# Substitutions in a nanobody against a Mesomycoplasma DUF1934 protein

The starting design was a 120-residue nanobody set against a site made mostly of strands on a DUF1934 domain-containing protein from Mesomycoplasma.

Target sequence: MKVKFFSGINLDSKIEKIIEFISPITVTKEKINNSEMLVYETLNPENNTMIRLEILDENLTVFSGENTLFFELNKEVDNVFFNNGTEVMVSTFLKKFEHSSNLILLEYDLFLKGNNNNNNNNKIATYITNMELIND

Starting design: QLQLVETGGGLVKPGGSLRLSCVVSGFNLLPFKLAWVRQAPGKELEWVSDINLVADTTYYADSVKGRFTISTDNAKNTLYLQMSSLKPEDTAVYYCARRHIFGPSNKIYWGQGTQVTVSS

The two are predicted to dock like this:
Amino acid sequence: MKVKFFSGINLDSKIEKIIEFISPITVTKEKINNSEMLVYETLNPENNTMIRLEILDENLTVFSGENTLFFELNKEVDNVFFNNGTEVMVSTFLKKFEHSSNLILLEYDLFLKGNNNNNNNNKIATYITNMELIND
Amino acid sequence: QLQLVETGGGLVKPGGSLRLSCVVSGFNLLPFKLAWVRQAPGKELEWVSDINLVADTTYYADSVKGRFTISTDNAKNTLYLQMSSLKPEDTAVYYCARRHIFGPSNKIYWGQGTQVTVSS
């Protein structure tokens, strides 16, 4: 099985590509109590970075390089993000999640949490991740 | 599409000051690492300075430390390079550049450049 992986930033009127590749993908199943976790693993061939997606009910964890992001559908979730070796407090808000036999799609907002004085953290951007699962 | 437009280049005497501006049209600055990169005549590109607003970090090349200051005005979507104590070796085309903070380090978007000439 292969994945056509796409990740992009929503620039209000257009989606700008950040990452796009086609690579082999593995899917495994793990039992956790009475639930089943699906684990997708692929490799970005441009930089040999592992990308791992763990799906348990409506909770998602995405591993990409040095970063791990946690998501819950329609919920703001606090995260720690590493950028350029610096720890940054952020939050995710998963607005859309689709998961079928041939598609995984995420649309989420990322917010910078820090030492600002307003009640709303600064929105960094909206991101879209699309994984088309292709049988050879 | 995002566009990067540099302004503020020109002719200046040694020891003088100049401020370069780069307007980033089409989106805000937060998701990007923003940089100034220069190319002197007959030389390779030199990474002069960068800023990451998310990580709150800056970088300066040794050749410009203490003389150049990178900054942003987020309300105007503008990146600046304040240059002081200018030397003839600072003569170059200065480019504004951006990279997405999640993206690969080799996917860089460039402006058209602005000429800085330091001479008597």

Numbering is sequential along each chain rather than by an antibody scheme, and residues are the binder's unless marked as the target's. In CDR3, Phe102 rested on target Phe81, Leu110 and Tyr127, and Arg98 formed a salt bridge with target Glu16. CDR1 covered target Ile9, Leu11 and Ile124, while CDR2 met target Asn83, Thr86 and Val88. All structures and binding effects here were predicted, not measured.

## Round 1: Pro31→Ala + Lys33→Glu + Tyr109→Lys

In CDR1, Pro31 lay against target Ile9 and Lys33 grazed target Asn84; in CDR3, Tyr109 leaned on target Glu16. The predicted binding outcome, compared with the starting design, was a gain, and this variant became the current lead.

The new side chains made only light contact, but Asn28 gained a hydrogen bond to the backbone of target Lys123, and His100 switched its hydrogen bond from target Tyr127 to target Glu16. Lysine may suit that acidic neighbourhood, though no substitution was isolated.

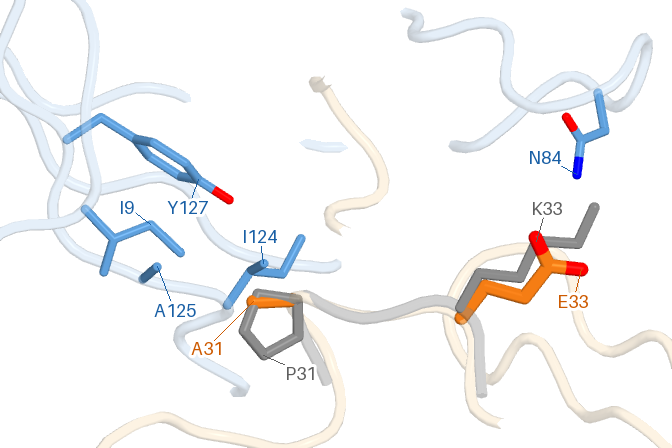
Pro31→Ala + Lys33→Glu, with old side chains in gray, new ones in orange, and target Ile9, Asn84, Ile124 and Tyr127 in blue. Throughout, dashed lines are the polar contacts of just the one model drawn; the text goes by what most predictions agree on, which may be fewer bonds.

## Round 2: Asn52→Thr

Asn52 in CDR2 hydrogen-bonded to target Asn83. With threonine in its place, the binder was predicted to bind about as well as the current lead, which was kept.

Thr52 and the Ile101 backbone both lacked the earlier bonds to target Asn83, and His100 returned to target Tyr127. Those two bonds were apparently dispensable.

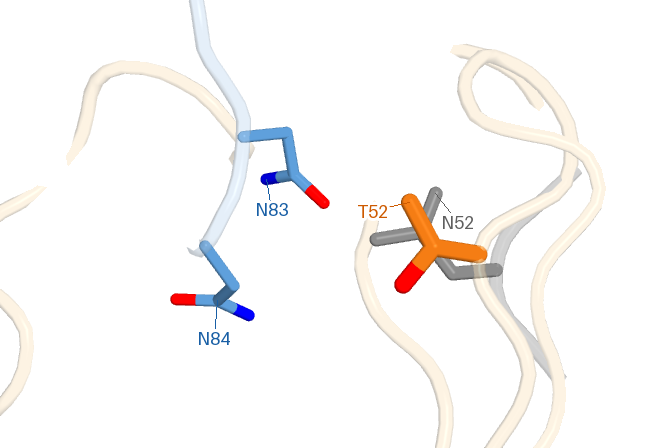
Asn52→Thr beside target Asn83 and Asn84.

## Round 3: Asn52→Thr + Leu53→Ile + Arg99→Lys

Asn52, bonded to target Asn83, was replaced again, along with Leu53 (CDR2) and Arg99 (CDR3), neither in regular contact with the target. Relative to the current lead, computed affinity was raised, and all three substitutions were carried forward.

Ile53 and Lys99 stayed off the interface, but Glu33 now hydrogen-bonded to target Asn83, Ala55 settled against that residue, and Thr57 reached target Thr86. Since Thr52 alone was neutral, the added substitutions may have helped indirectly by adjusting the loops.

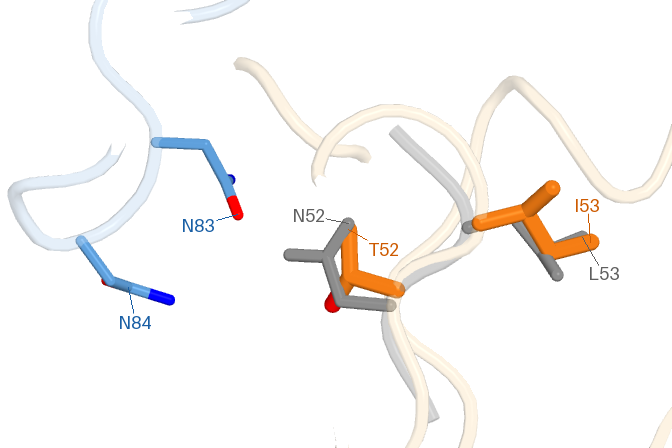
Asn52→Thr + Leu53→Ile with target Asn83 and Asn84.

## Round 4: Glu33→Lys + Val54→Ile + Pro104→Asp

Glu33 hydrogen-bonded to target Asn83 and Asn84, Val54 in CDR2 sat among target Val88, Leu112 and Ile124, and Pro104 in CDR3 brushed target Ile18. The modelled outcome against the current lead was a wash, so the set was not adopted.

Ile54 additionally reached target Phe81, Lys33 lost the hydrogen bonds, and Asp104 only skimmed target Asn47. Extra hydrophobic contact may have offset the polar losses.

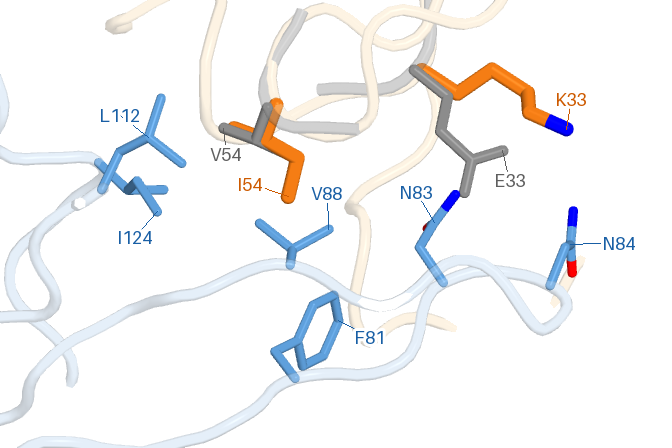
Val54→Ile + Glu33→Lys near target Phe81, Asn83, Asn84 and Val88.

## Round 5: Leu30→Asn

Leu30 in CDR1 rested against target Ile124. With asparagine there, the binder was expected to bind far worse than the current lead.

Asn30 kept that contact, and Lys107 even gained a salt bridge to target Glu46. The likely cost was pressing a polar amide against a hydrocarbon side chain that cannot replace its hydrogen bonds to water.

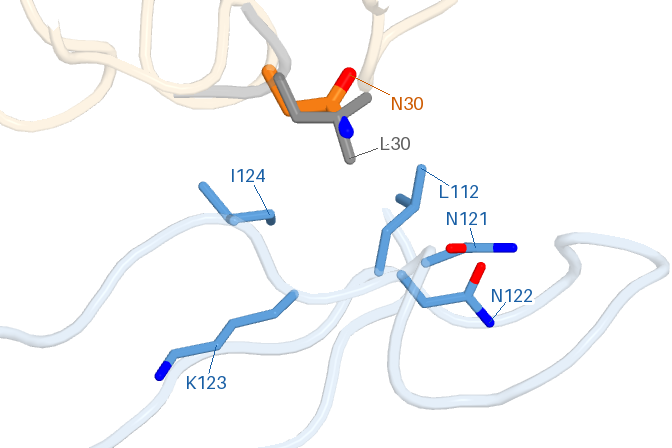
Leu30→Asn near target Leu112, Lys123 and Ile124.

## Round 6: Ala31→Val + Val54→Leu + Lys109→Asn

Ala31 lightly touched target Ile9, Ile124, Ala125 and Tyr127, Val54 met target Val88, Leu112 and Ile124, and Lys109 had no stable partner. Relative to the current lead, predicted affinity was sharply lowered.

Val31 and Asn109 added nothing, and Leu54 lost target Val88. Asn28, Leu30 and Glu33 also lost contacts, suggesting that added bulk at position 31 or 54 displaced CDR1.

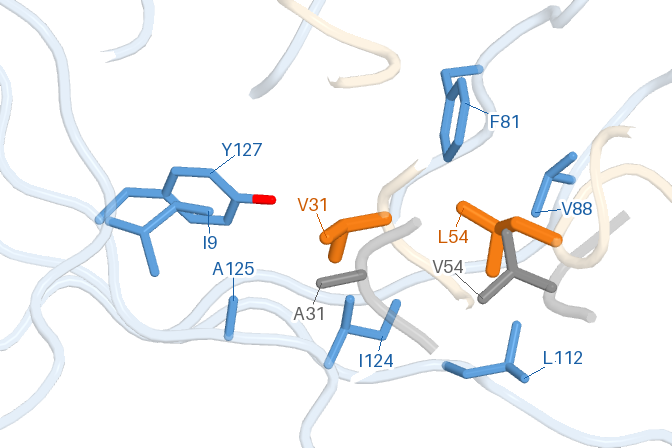
Val54→Leu + Ala31→Val among target Ile9, Val88, Leu112 and Ile124.

## Round 7: Gly26→Val + Phe27→Ile + Ala55→Glu

In CDR1, Gly26 grazed target Leu11 and Phe27 spanned target Ile9, Leu11 and Glu16; Ala55 lay on target Asn83 and Thr86. The computed outcome, compared with the current lead, was a loss.

Glu55 added a hydrogen bond to target Asn83, but Val26 made no lasting contact, Ile27 retained only target Leu11, and Thr57 left target Thr86. Losing the broad aromatic ring may have outweighed the new bond.

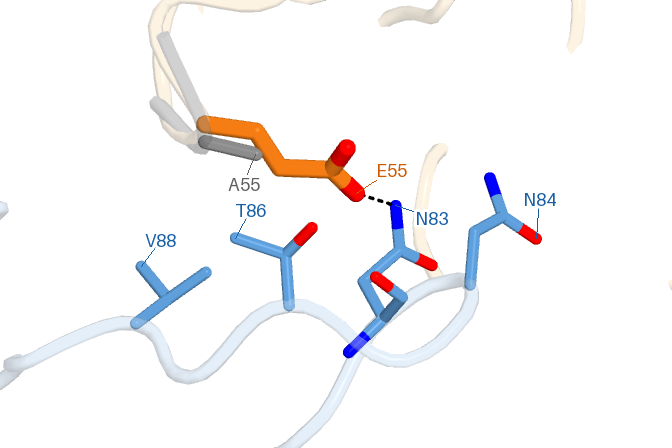
Ala55→Glu beside target Asn83, Asn84, Thr86 and Val88.

## Round 8: Ala31→Trp + Pro104→Trp + Lys109→Asn

Ala31 made glancing contacts around target Ile124, Pro104 brushed target Ile18, and Lys109 was unengaged. With these three replaced, the binder was predicted to bind much worse than the current lead.

Trp31 met target Ile124, while Trp104 entered a patch including target Phe5, Ile19 and Val62 and hydrogen-bonded to target Ser7 and Thr129. However, the binder shifted and Phe27 lost its packing. Accommodating one or both large rings probably cost more than their contacts returned.

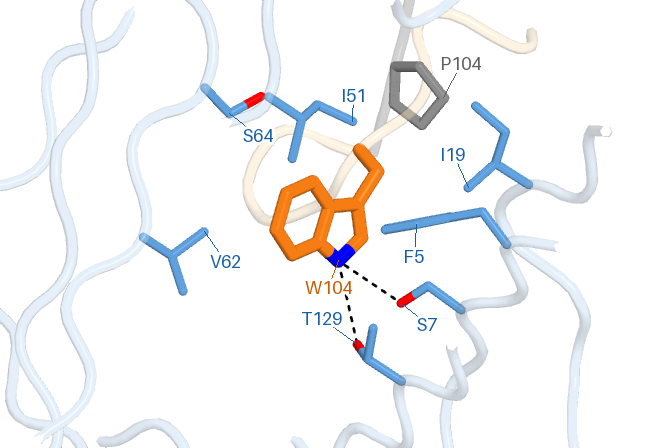
Pro104→Trp among target Phe5, Ser7, Ile19 and Val62, with the old binder laid onto the new pose.

## Round 9: Glu33→Tyr + Val54→Ala + Pro104→Ile

Glu33 bonded to target Asn83 and Asn84, Val54 contacted target Val88, Leu112 and Ile124, and Pro104 skimmed target Ile18. Modelled affinity was lowered relative to the current lead.

Ile104 reached target Phe5 and Ile19, but Tyr33 found no partner, Ala54 made only faint contact, and Ala55 and Thr57 lost packing. A looser CDR2 plausibly contributed.

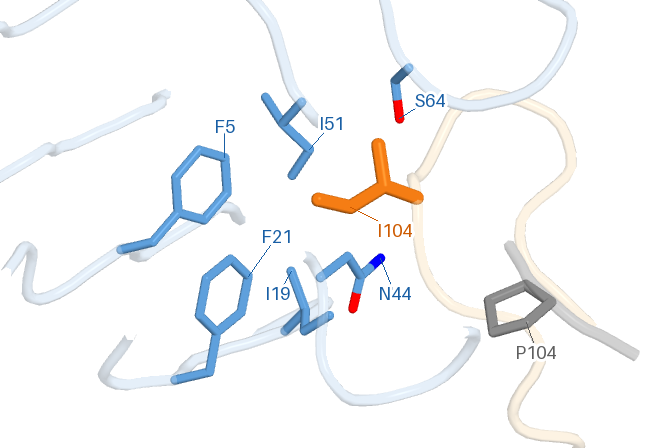
Pro104→Ile near target Phe5, Ile19 and Asn44, with the old binder laid onto the new pose.

## Round 10: Asn28→Arg + His100→Gly + Ile101→Leu

Asn28 in CDR1 bonded to the backbone of target Lys123. In CDR3, His100 lay on target Ile9 and Ile18 and bonded to target Glu16, while Ile101 met target Phe81. The predicted outcome against the current lead was a large loss.

The binder could not be placed reliably, so no contacts explain the result. Glycine may have both removed an anchor and made CDR3 more flexible.

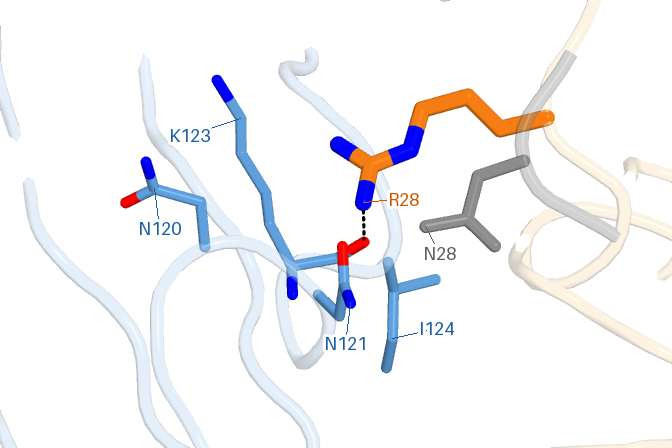
Asn28→Arg with target Asn120, Asn121, Lys123 and Ile124.

## Round 11: Phe27→His + Phe32→Tyr + Ile101→Asp

Phe27 covered target Ile9, Leu11 and Glu16, Phe32 in CDR1 just reached target Glu16, and Ile101 leaned on target Phe81. With this set in place, the binder was expected to bind worse than the current lead.

Each new residue made a hydrogen bond: His27 to the backbone of target Ile124, Tyr32 to target Glu16, and Asp101 to target Asn83. These perhaps failed to repay the cost of stripping water from polar groups and losing the isoleucine contact.

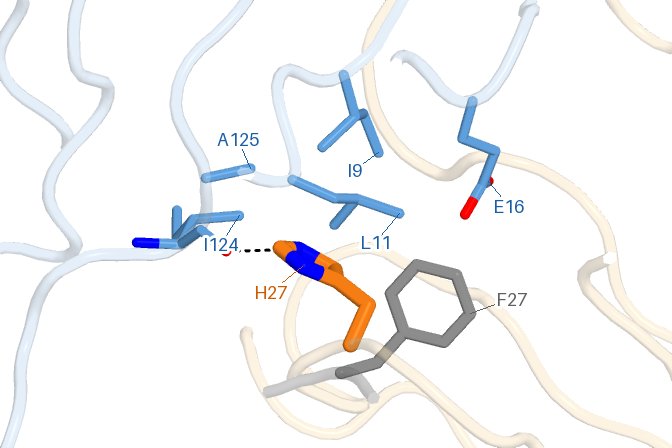
Phe27→His among target Ile9, Leu11, Glu16 and Ile124.

## Round 12: Phe27→Met + Ile101→Trp + Phe102→Met

Phe27 lay across target Ile9, Leu11 and Glu16. Ile101 and Phe102 shared target Phe81, with Phe102 extending to target Leu110 and Tyr127. Relative to the current lead, computed affinity was lowered.

Trp101 broadened its contacts and Met102 kept the same partners, but Met27 lost target Glu16 and Glu33 lost its bond to target Asn83. Flexible methionines may fit these surfaces less snugly than rigid rings.

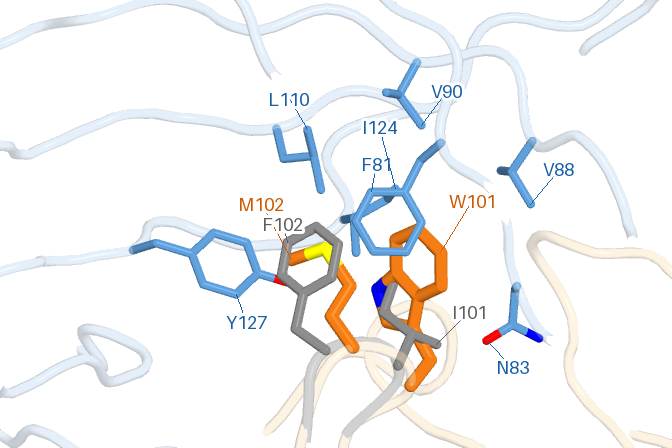
Ile101→Trp + Phe102→Met near target Phe81, Val88, Leu110 and Tyr127.

## Round 13: Glu33→Thr + Arg98→Lys + His100→Trp

Glu33 bonded to target Asn83 and Asn84, while Arg98 and His100 held target Glu16 through a salt bridge and a hydrogen bond. The modelled outcome, compared with the current lead, was a heavy loss.

All those polar links disappeared, although Trp100 still lay against target Ile9, Glu16 and Ile18. Leaving the target's carboxylate without these partners was a likely cause; the shorter lysine preserved the charge but not the bridge.

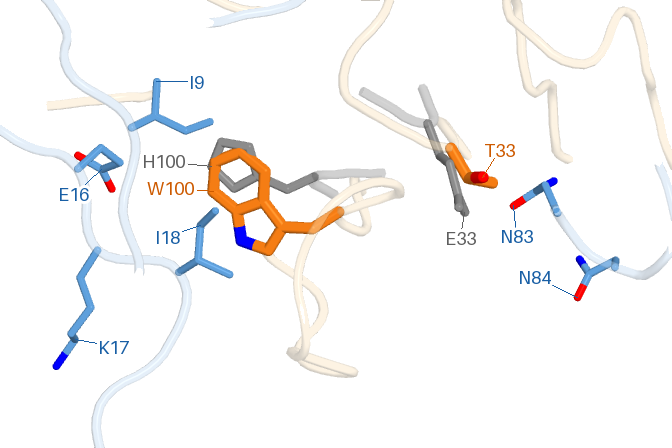
His100→Trp + Glu33→Thr with target Ile9, Glu16, Ile18 and Asn83.

## Round 14: Asn28→Glu + Ala55→Thr + Thr57→Asn

Asn28 bonded to the backbone of target Lys123. In CDR2, Ala55 touched target Asn83 and shared target Thr86 with Thr57. With these replaced, the binder was predicted to bind worse than the current lead.

Thr55 kept the alanine's contacts and Asn57 hydrogen-bonded to target Thr86, but Glu28 lost the backbone bond. Unlike asparagine, a glutamate side chain cannot donate a hydrogen bond, which may explain the decline.

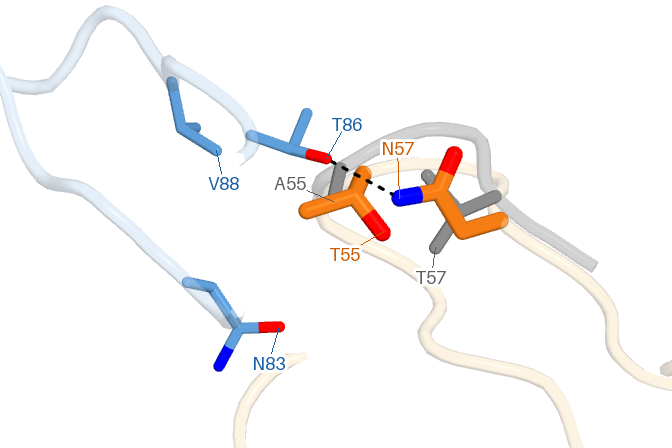
Ala55→Thr + Thr57→Asn beside target Asn83, Thr86 and Val88.

## Round 15: Leu29→Ile + Glu33→Lys + His100→Asp

Leu29 in CDR1 had no regular partner, Glu33 bonded to target Asn83 and Asn84, and His100 engaged target Ile9, Glu16 and Ile18. Predicted affinity was lowered relative to the current lead.

Ile29 remained unengaged, Lys33 lost the hydrogen bonds, and Asp100 kept only target Ile18. Lys33 had appeared in the neutral set of round 4, so repulsion between Asp100 and target Glu16 seemed the likelier problem.

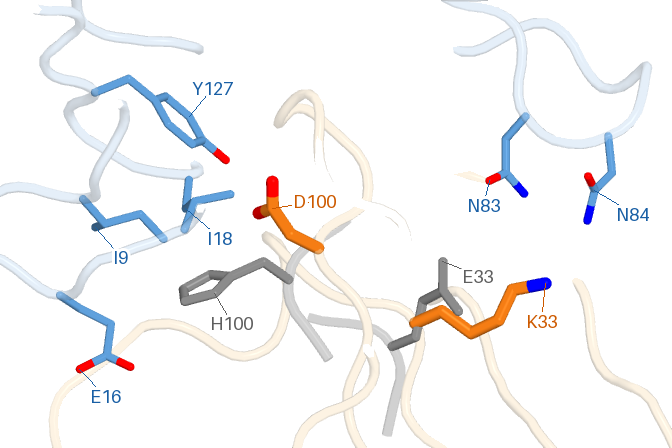
His100→Asp + Glu33→Lys with target Ile9, Glu16, Ile18 and Asn84.

## Round 16: Gly103→Trp

Gly103 in CDR3 only grazed target Ile18. With tryptophan in place, the binder was predicted to bind better, and it became the current lead.

Trp103 nestled against target Phe5, Ser7, Ile18, Ile19, Val62, Ser64, Tyr127 and Thr129, hydrogen-bonding to target Ser7 and Tyr108. Lys109 gained a salt bridge to target Glu16, though Glu33 lost its bond to target Asn83. The indole probably filled a largely hydrophobic pocket that glycine had left empty.

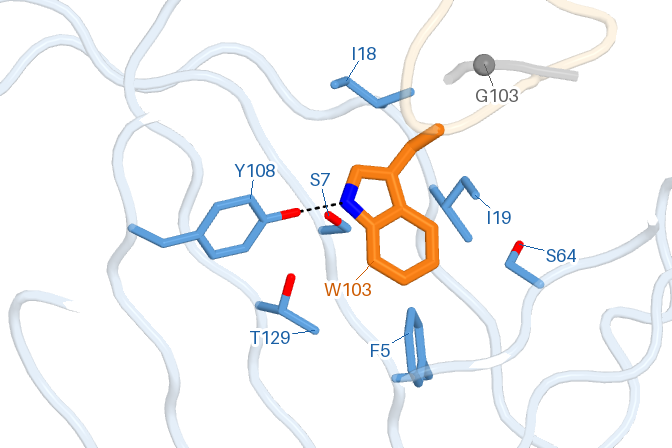
Gly103→Trp among target Phe5, Ser7, Ile19 and Tyr108, with the old binder laid onto the new pose.

## Round 17: Thr52→Asn + Trp103→Gly + Lys109→Tyr

Thr52 brushed target Asn83, Trp103 occupied the pocket around target Phe5, and Lys109 paired with target Glu16. The computed outcome of restoring their starting residues, against the current lead, was a large loss.

Asn52 regained its hydrogen bond, but Gly103 vacated the pocket and Tyr109 replaced the salt bridge with simple packing. Given rounds 2 and 16, removing the tryptophan probably dominated.

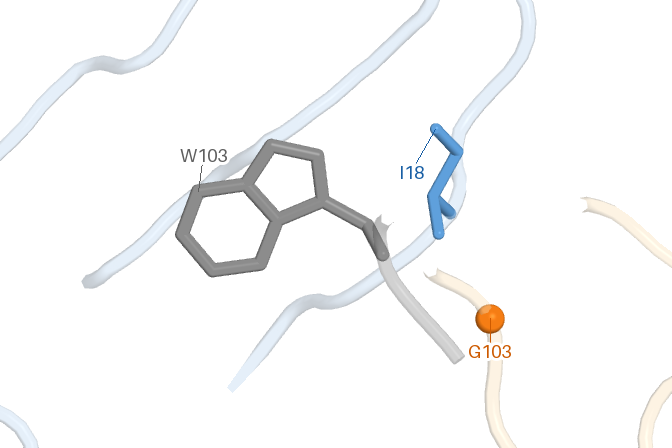
Trp103→Gly beside target Ile18, with the old binder laid onto the new pose.

## The final design and what the predictions favor

The best design came from round 16 and carried Pro31→Ala + Lys33→Glu + Asn52→Thr + Leu53→Ile + Arg99→Lys + Gly103→Trp + Tyr109→Lys. It was predicted to bind far better than the start, with a confidently modelled interface.

Final sequence: QLQLVETGGGLVKPGGSLRLSCVVSGFNLLAFELAWVRQAPGKELEWVSDITIVADTTYYADSVKGRFTISTDNAKNTLYLQMSSLKPEDTAVYYCARKHIFWPSNKIKWGQGTQVTVSS

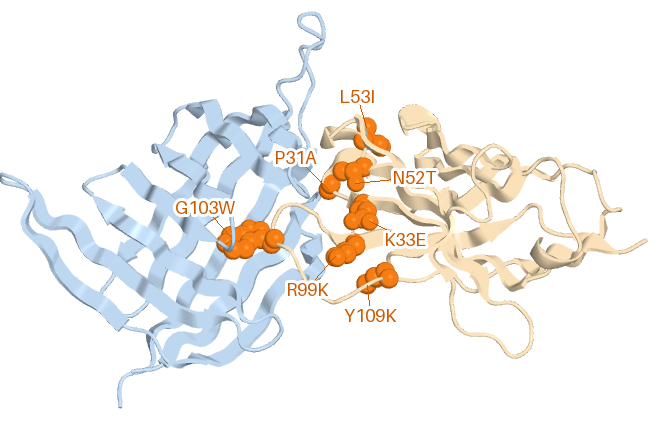
The final complex, with the target in pale blue, the binder in pale orange, and side chains that differ from the start as orange spheres.

The predictions favor a hydrophobic CDR3, with tryptophan at 103 in the pocket around target Phe5 and Ile19, and Ile101 and Phe102 against target Phe81. Target Glu16 is best served by Arg98, His100 and Lys109. The other loops contribute an aromatic Phe27, a hydrogen-bonding Asn28, and aliphatic side chains against target Ile124: leucine at 30 and valine, or possibly isoleucine, at 54.

The clearest thing to avoid is a polar replacement for Leu30, as asparagine showed. Less certainly, because the substitutions came in groups, the predictions disfavor bulk at 31, acids at 100 or 101, and loss of the rings at 27 and 102. New hydrogen bonds generally did not rescue designs that gave up established hydrophobic contacts.